Student: A phenylalanine follows a proline in one loop of this target, a host attachment protein from Gammaproteobacteria. The target sequence, possibly a single domain, is: MNQNYIVVADGLRARFFTLQDTPFPEMESGPNLTEVSDLVNSDREQDMWSERKSGRNRSSVSGAAHGYDDHRSQHEEEFVRRFARSIAEEARRLTNGHGANELVLVAQKKTLGHLRNELNGRIRSDVQIRELAKDLSKLSPLEIHAHLAKEKLVPERRSPGER

The starting minibinder, which receives all the mutations, is: SEEERRLRRIAKKMVEIILFLVEKGVDPEEVLDLANRFFTSEIFQKYLELSGLFDFFEEEQRKVRKALKEGNVEEAKKHLRRMIEKLEQ

A model of the two together, with the target as the first chain:
């Protein structure tokens, strides 16, 4: 039907969809939300997480040890930003390669902020970006479609042709 | 249920078509496009809803898509056969 793309992401993966006509137009409703690509966030720095922070230099944190570790917070932010950058690069590839007019981003609010920042200046300025602040990453394509249609971000599925 | 059994038979044929194309050496990119359309069809998704087998089929679908993107025909066949076996139960 159209060339718009939908990205559904959380911190571990991103799923990329487009609306396509059903392969069975006489038998089922359409269009369908068809997954065309996905990314898995495997870029973790084990040194910062598993056994040791690089922080043997915490010798002076004796008086300042609160829940705020600037090095840990910067490391975590860097991982989230890198994944968001990977998502933005894939979105750019899809939208540029297929002449898309819209990109729908579906993720939790913090992730949306990172995606917006990484997409800025990376994607064509005439691509309309719309957002839904929900984590739908574990839902089926039909369930995701229903949420998006309820928010008027994609058209509702329609019964087979003229039946 | 009768509807579930009917949908299972159709879903099985969908996967068998994908496997047949892989076995005949059809370009993996073309097979991937067809597989993506079949796996997200309403018929296939409704079977998954009625059977309760979302987790199994989503994991196998992901592996098939990855294998086809990499041109790894033997890995794709492996997971397509696992799907068919599940659809025969």
């Amino acid at each position: 039907m159209n060339q718009n793309y939908i990205v559904v992401a959380d911190g571990l993966r991103a799923r990329f969809f487009t609306l396509q006509d059903t392969p069975f137009p006489e038998m089922e409703s359409g269009p369908n939300l068809t997954e065309v690509s996905d990314l898995v966030n495997s870029d973790r720095e084990q040194d910062m997480w598993s056994e040791r922070k690089s922080g043997r230099n915490r010798s002076s944190v004796s008086g300042a040890a609160h829940g705020y570790d600037d090095h840990r917070s910067q490391h975590e932010e860097e991982f989230v930003r890198r994944f968001a950058r990977s998502i933005a690069e894939e979105a750019r590839r899809l939208t540029n390669g297929h002449g898309a007019n819209e990109l729908v981003l579906v993720a939790q609010k913090k992730t949306l902020g990172h995606l917006r920042n990484e997409l800025n200046g990376r994607i064509r300025s005439d691509v309309q970006i719309r957002e839904l602040a929900k984590d739908l990453s574990k839902l089926s394509p039909l369930e995701i479609h229903a949420h998006l249609a309820k928010e008027k971000l994609v058209p509702e599925r329609r019964s087979p042709g003229e039946r | 249920s009768e509807e579930e059994r009917r949908l299972r038979r159709i879903a099985k044929k969908m996967v068998e078509i994908i496997l047949f194309l892989v076995e005949k050496g059809v370009d993996p990119e073309e097979v991937l496009d067809l597989a993506n359309r079949f796996f997200t069809s309403e018929i296939f998704q409704k079977y998954l809803e009625l059977s309760g087998l979302f987790d199994f089929f989503e994991e196998e679908q992901r592996k098939v898509r990855k294998a086809l993107k990499e041109g790894n025909v033997e890995e794709a066949k492996k997971h397509l056969r696992r799907m068919i076996e599940k659809l025969e139960q």

Tutor: Every structure and binding effect here is computed, not measured. The starting design has no reliable predicted placement on the target.

Student: Is T to M at position 40, in helix 2, predicted to favour binding or disfavour it?

Tutor: Disfavour it. A small hydroxyl-bearing side chain becomes longer and greasier, but neither version docks convincingly, so contacts cannot tell us why.

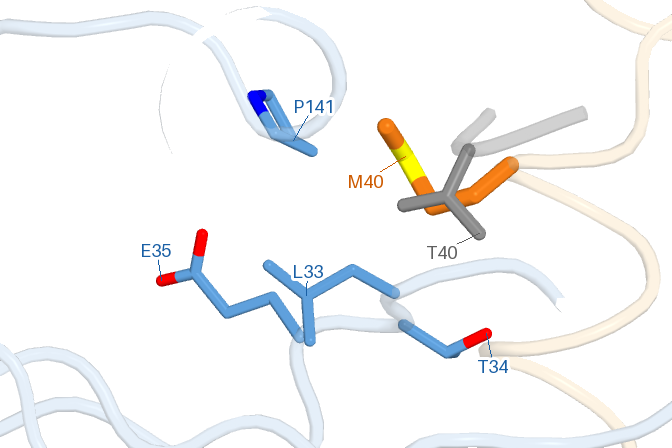
T to M at position 40 beside target L33, T34, E35 and P141, with the old side chain gray, the new one orange and target residues blue. Throughout, dashed lines are the polar contacts of just the one model drawn; some don't hold up in repeat predictions, and the text doesn't count them.

Student: Is R to M at position 62, in helix 4, a predicted improvement or regression?

Tutor: Neither; it performs on par. Removing the positive charge leaves the placement uncertain, and we keep the starting design.

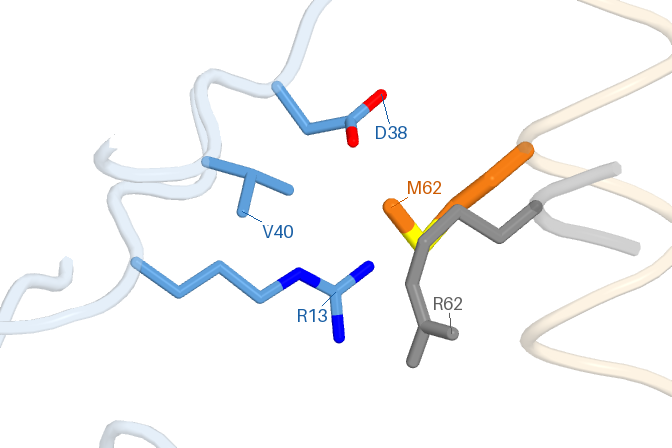
R to M at position 62, with target R13, D38 and V40.

Student: Is K to Q at position 69, also in helix 4, expected to increase affinity?

Tutor: No, a decrease is expected. A neutral amide replaces a charged amine, again without a dependable pose to interpret.

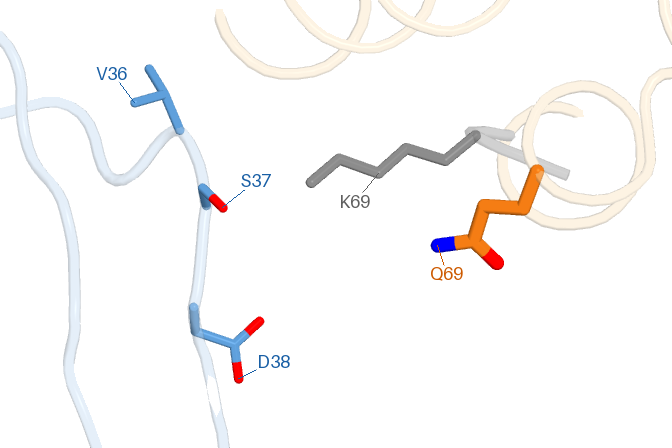
K to Q at position 69, with target V36, S37 and D38.

Student: What about S to R at position 41, in a loop, with F to H at position 54, in helix 4?

Tutor: The pair is predicted to disfavour binding. One side chain gains bulk and charge, and the other becomes more polar. Docking remains unresolved, and neither mutation can be singled out.

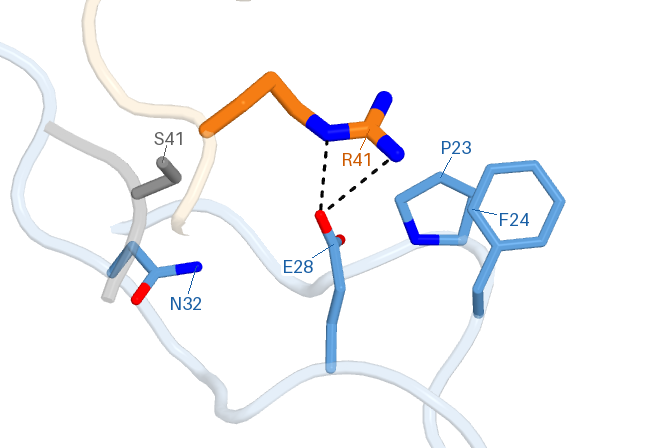
S to R at position 41, with target P23, F24, E28 and N32.

Student: How does E to D at position 58, in helix 4, compare?

Tutor: It is a large predicted improvement and becomes the best design so far. A credible pose appears, with binder D58 forming a salt bridge to target R13, despite the like charge of target E35 nearby. Aspartate is one carbon shorter, which may position the charge better, though there is no trustworthy earlier pose for comparison.

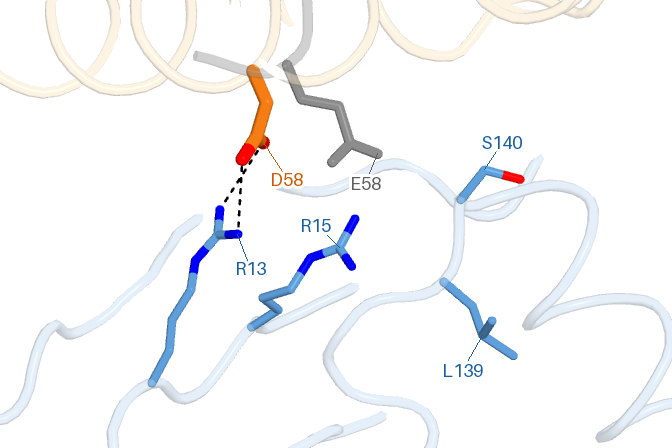
E to D at position 58, with target R13, R15, L139 and S140.

Student: Building on that, should R to A at position 37, in helix 2, raise affinity?

Tutor: No, a large decrease is expected. Binder R37 lies against target Q20 and hydrogen-bonds to it, whereas alanine only grazes target Q20, P23 and T34. Lost reach may be the cost. Binder R65 also ends up near the like-charged target R13.

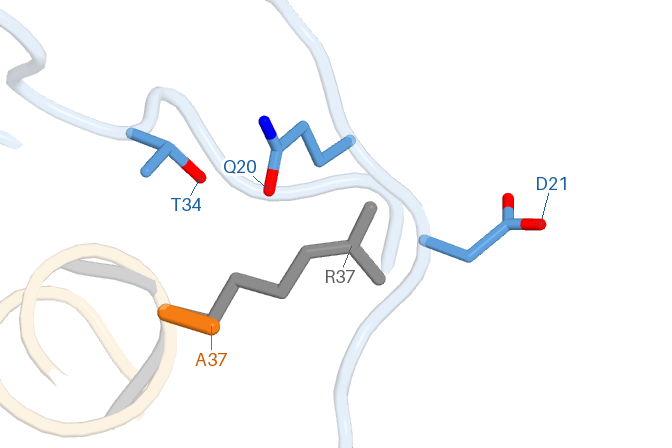
R to A at position 37, with target Q20, D21 and T34.

Student: Does R to Q at position 65, in helix 4, favour binding?

Tutor: It strongly disfavours it in the prediction. Binder R65 rests on target E35 and forms salt bridges with both E35 and D38. With glutamine the pose becomes unreliable, suggesting that this acidic patch needs a positive partner.

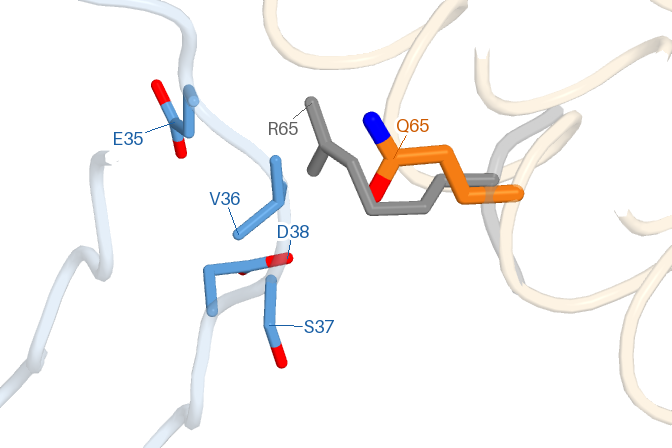
R to Q at position 65, laid onto the earlier pose, with target E35, V36, S37 and D38.

Student: Is R to S at position 37 an improvement over the best design so far?

Tutor: It is a predicted regression. Serine loses arginine's hydrogen bond to target Q20 and merely brushes target Q20, P23 and T34. Although polar, it seems too short to substitute.

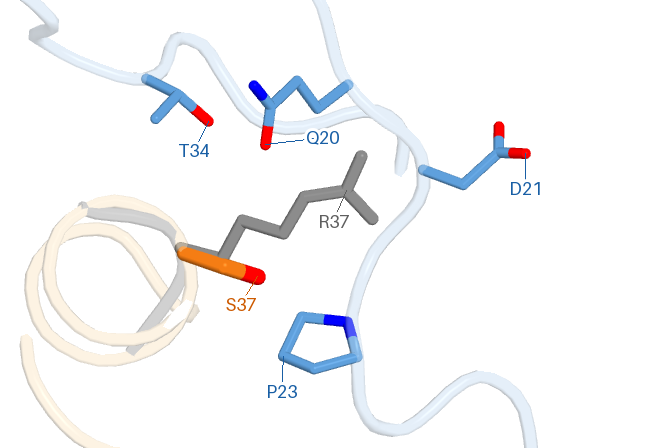
R to S at position 37, with target Q20, D21, P23 and T34.

Student: Would Q to F at position 45, in helix 3, with K to R at position 69, increase affinity?

Tutor: No, a large decrease is expected, and the placement becomes uncertain. Binder Q45 sits against target P141 and L142, while binder K69 hydrogen-bonds to target S37 near the positive target R93. Both replacements are bulkier and might fit poorly, but their effects cannot be separated.

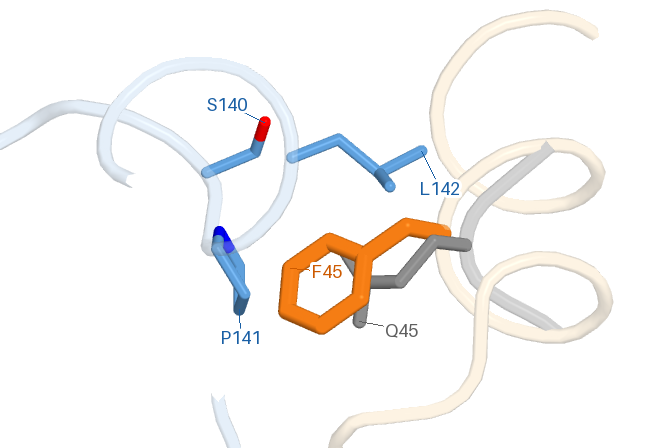
Q to F at position 45, laid onto the earlier pose, with target S140, P141 and L142.

Student: And S to V at position 41, with E to N at position 42, in helix 3?

Tutor: Together they strongly disfavour predicted binding, leaving no dependable pose. Binder S41 nestles against target P23 and F24. Binder E42 forms a salt bridge with target R157 and hydrogen bonds with target E28 and S29, both involving backbone. Asparagine cannot keep the salt bridge, and branched valine may crowd the loop; either could matter.

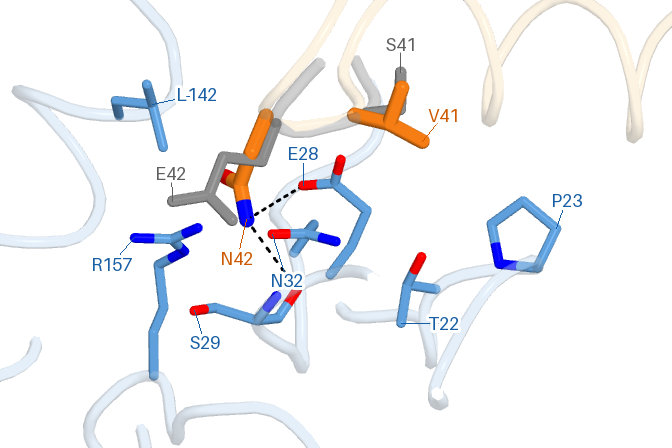
S to V at position 41 and E to N at position 42, with target T22, P23, E28, S29, N32, L142 and R157.

Student: How does N to F at position 36, in helix 2, fare with R to F at position 62?

Tutor: It is a predicted regression, with a different pose. Binder N36 only skims target T34, E35 and V36, while binder R62 lies against target R13 and forms a salt bridge with target D38. Afterwards, binder F36 contacts target V36, S37 and D38, and binder F62 contacts target V40 and W49. The new aromatic packing apparently fails to make up for the old arrangement.

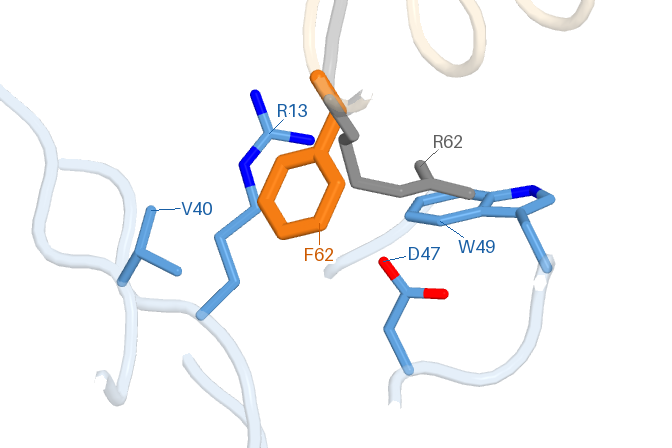
R to F at position 62, with the old binder laid onto the new pose, beside target R13, V40, D47 and W49.

Student: Is R to I at position 37 expected to strengthen binding?

Tutor: No, a large decrease is expected. Arginine's contact with target Q20 gives way to an uncertain pose. Alanine, serine and isoleucine all do worse, so length or positive charge probably matters here, and hydrophobic bulk is no substitute.

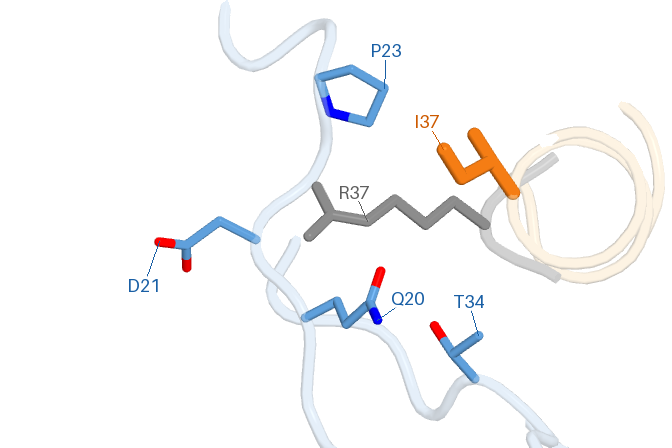
R to I at position 37, with target Q20, D21, P23 and T34.

Student: Does E to A at position 42, with R to E at position 62, favour binding?

Tutor: The prediction strongly disfavours it, and the binder has no settled placement. Alanine cannot form a salt bridge with target R157, and glutamate would face target D38 with a like charge. Either loss may contribute. The neutral result for methionine at 62 says little here, since that design lacked a reliable pose.

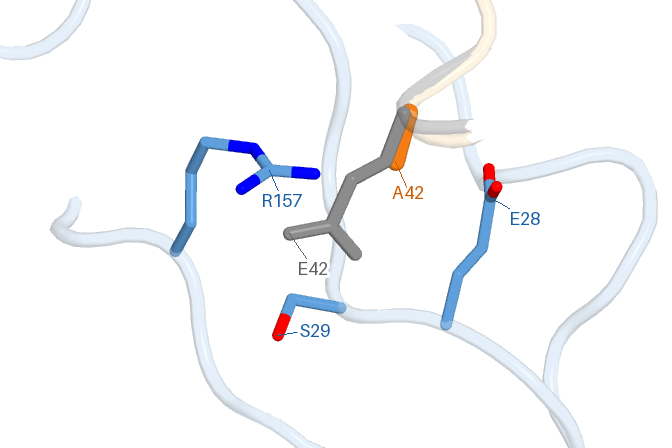
E to A at position 42, laid onto the earlier pose, with target E28, S29 and R157.

Student: Is F to Y at position 54 an improvement or a regression?

Tutor: A predicted improvement, making this the best design so far. Tyrosine keeps the ring's contact with target S140 and P141, also touches target L139, and adds hydrogen bonds to target R15 and the L139 backbone. The hydroxyl plausibly suits these polar neighbours. Binder R37 loses its hydrogen bond to target Q20, so that bond alone is unlikely to explain arginine's value.

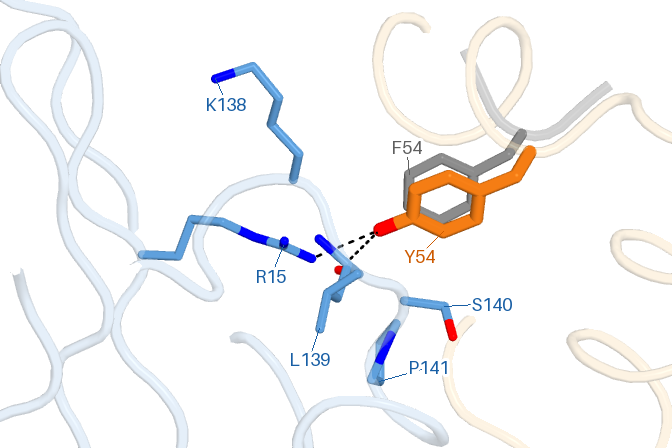
F to Y at position 54, with target R15, K138, L139, S140 and P141.

Student: With tyrosine kept, should I to L at position 10, in helix 1, and T to N at position 40 increase affinity?

Tutor: Yes, an increase is expected, and both are kept. Binder I10 has no consistent target contact, but leucine reaches target M27, as binder I43 now does too. Binder T40 hydrogen-bonds to target T34 and touches T34 and P141; asparagine stays against T34 and bonds to the target E35 backbone instead. Binder Y54 loses its bond to target L139. Better hydrophobic packing or the new hydrogen bond may help, but neither mutation is tested alone.

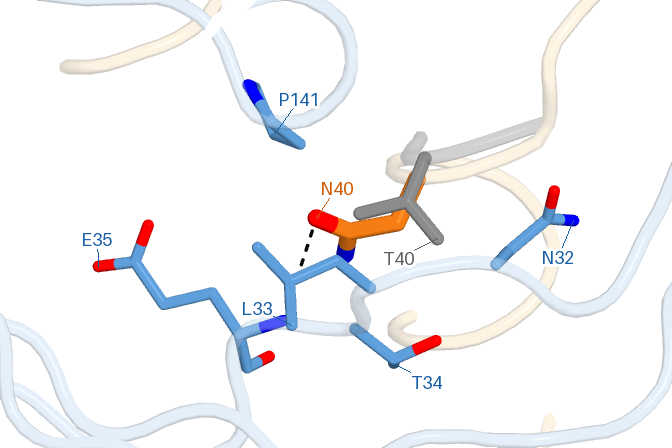
T to N at position 40, with target N32, L33, T34, E35 and P141.

Student: Which design is best overall?

Tutor: That one, carrying L10, N40, Y54 and D58. It has a confidently modelled interface and far better predicted binding than the start. Its sequence is: SEEERRLRRLAKKMVEIILFLVEKGVDPEEVLDLANRFFNSEIFQKYLELSGLYDFFDEEQRKVRKALKEGNVEEAKKHLRRMIEKLEQ

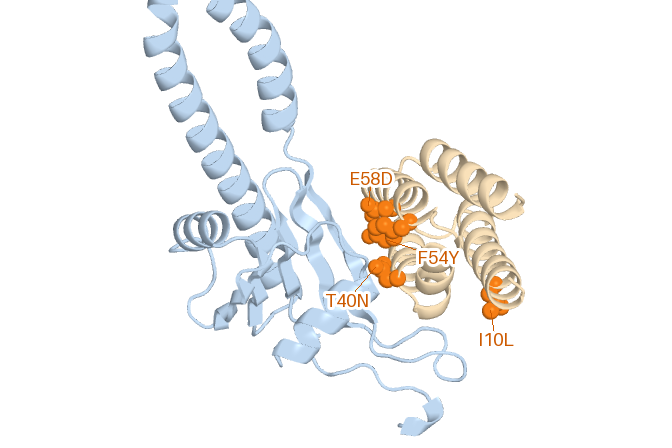
The final complex, with the target pale blue, the binder pale orange and side chains differing from the start as orange spheres.

Student: So what does this target want from a binder?

Tutor: The predictions favour hydrophobic cover for the target's P23, F24 and M27 loop, supplied by binder L10, M14, F38 and I43, with small S41 and long R37 against P23.

They also favour matched charges: binder D58 with target R13, binder E42 with target R157, and binder R62 and R65 with target D38, with R65 also reaching target E35. Binder Y54 offers a ring to target P141 and a hydroxyl to target R15. Polar binder residues complete the interface: N40 at the target E35 backbone, K69 at target S37, and Q45 against target P141 and L142.

They argue against shortening binder R37 or neutralising binder R65. Removing the charges at binder positions 42 and 62, or adding aromatics at 36, 45 and 62, also looks unfavourable, though that evidence comes from paired mutations.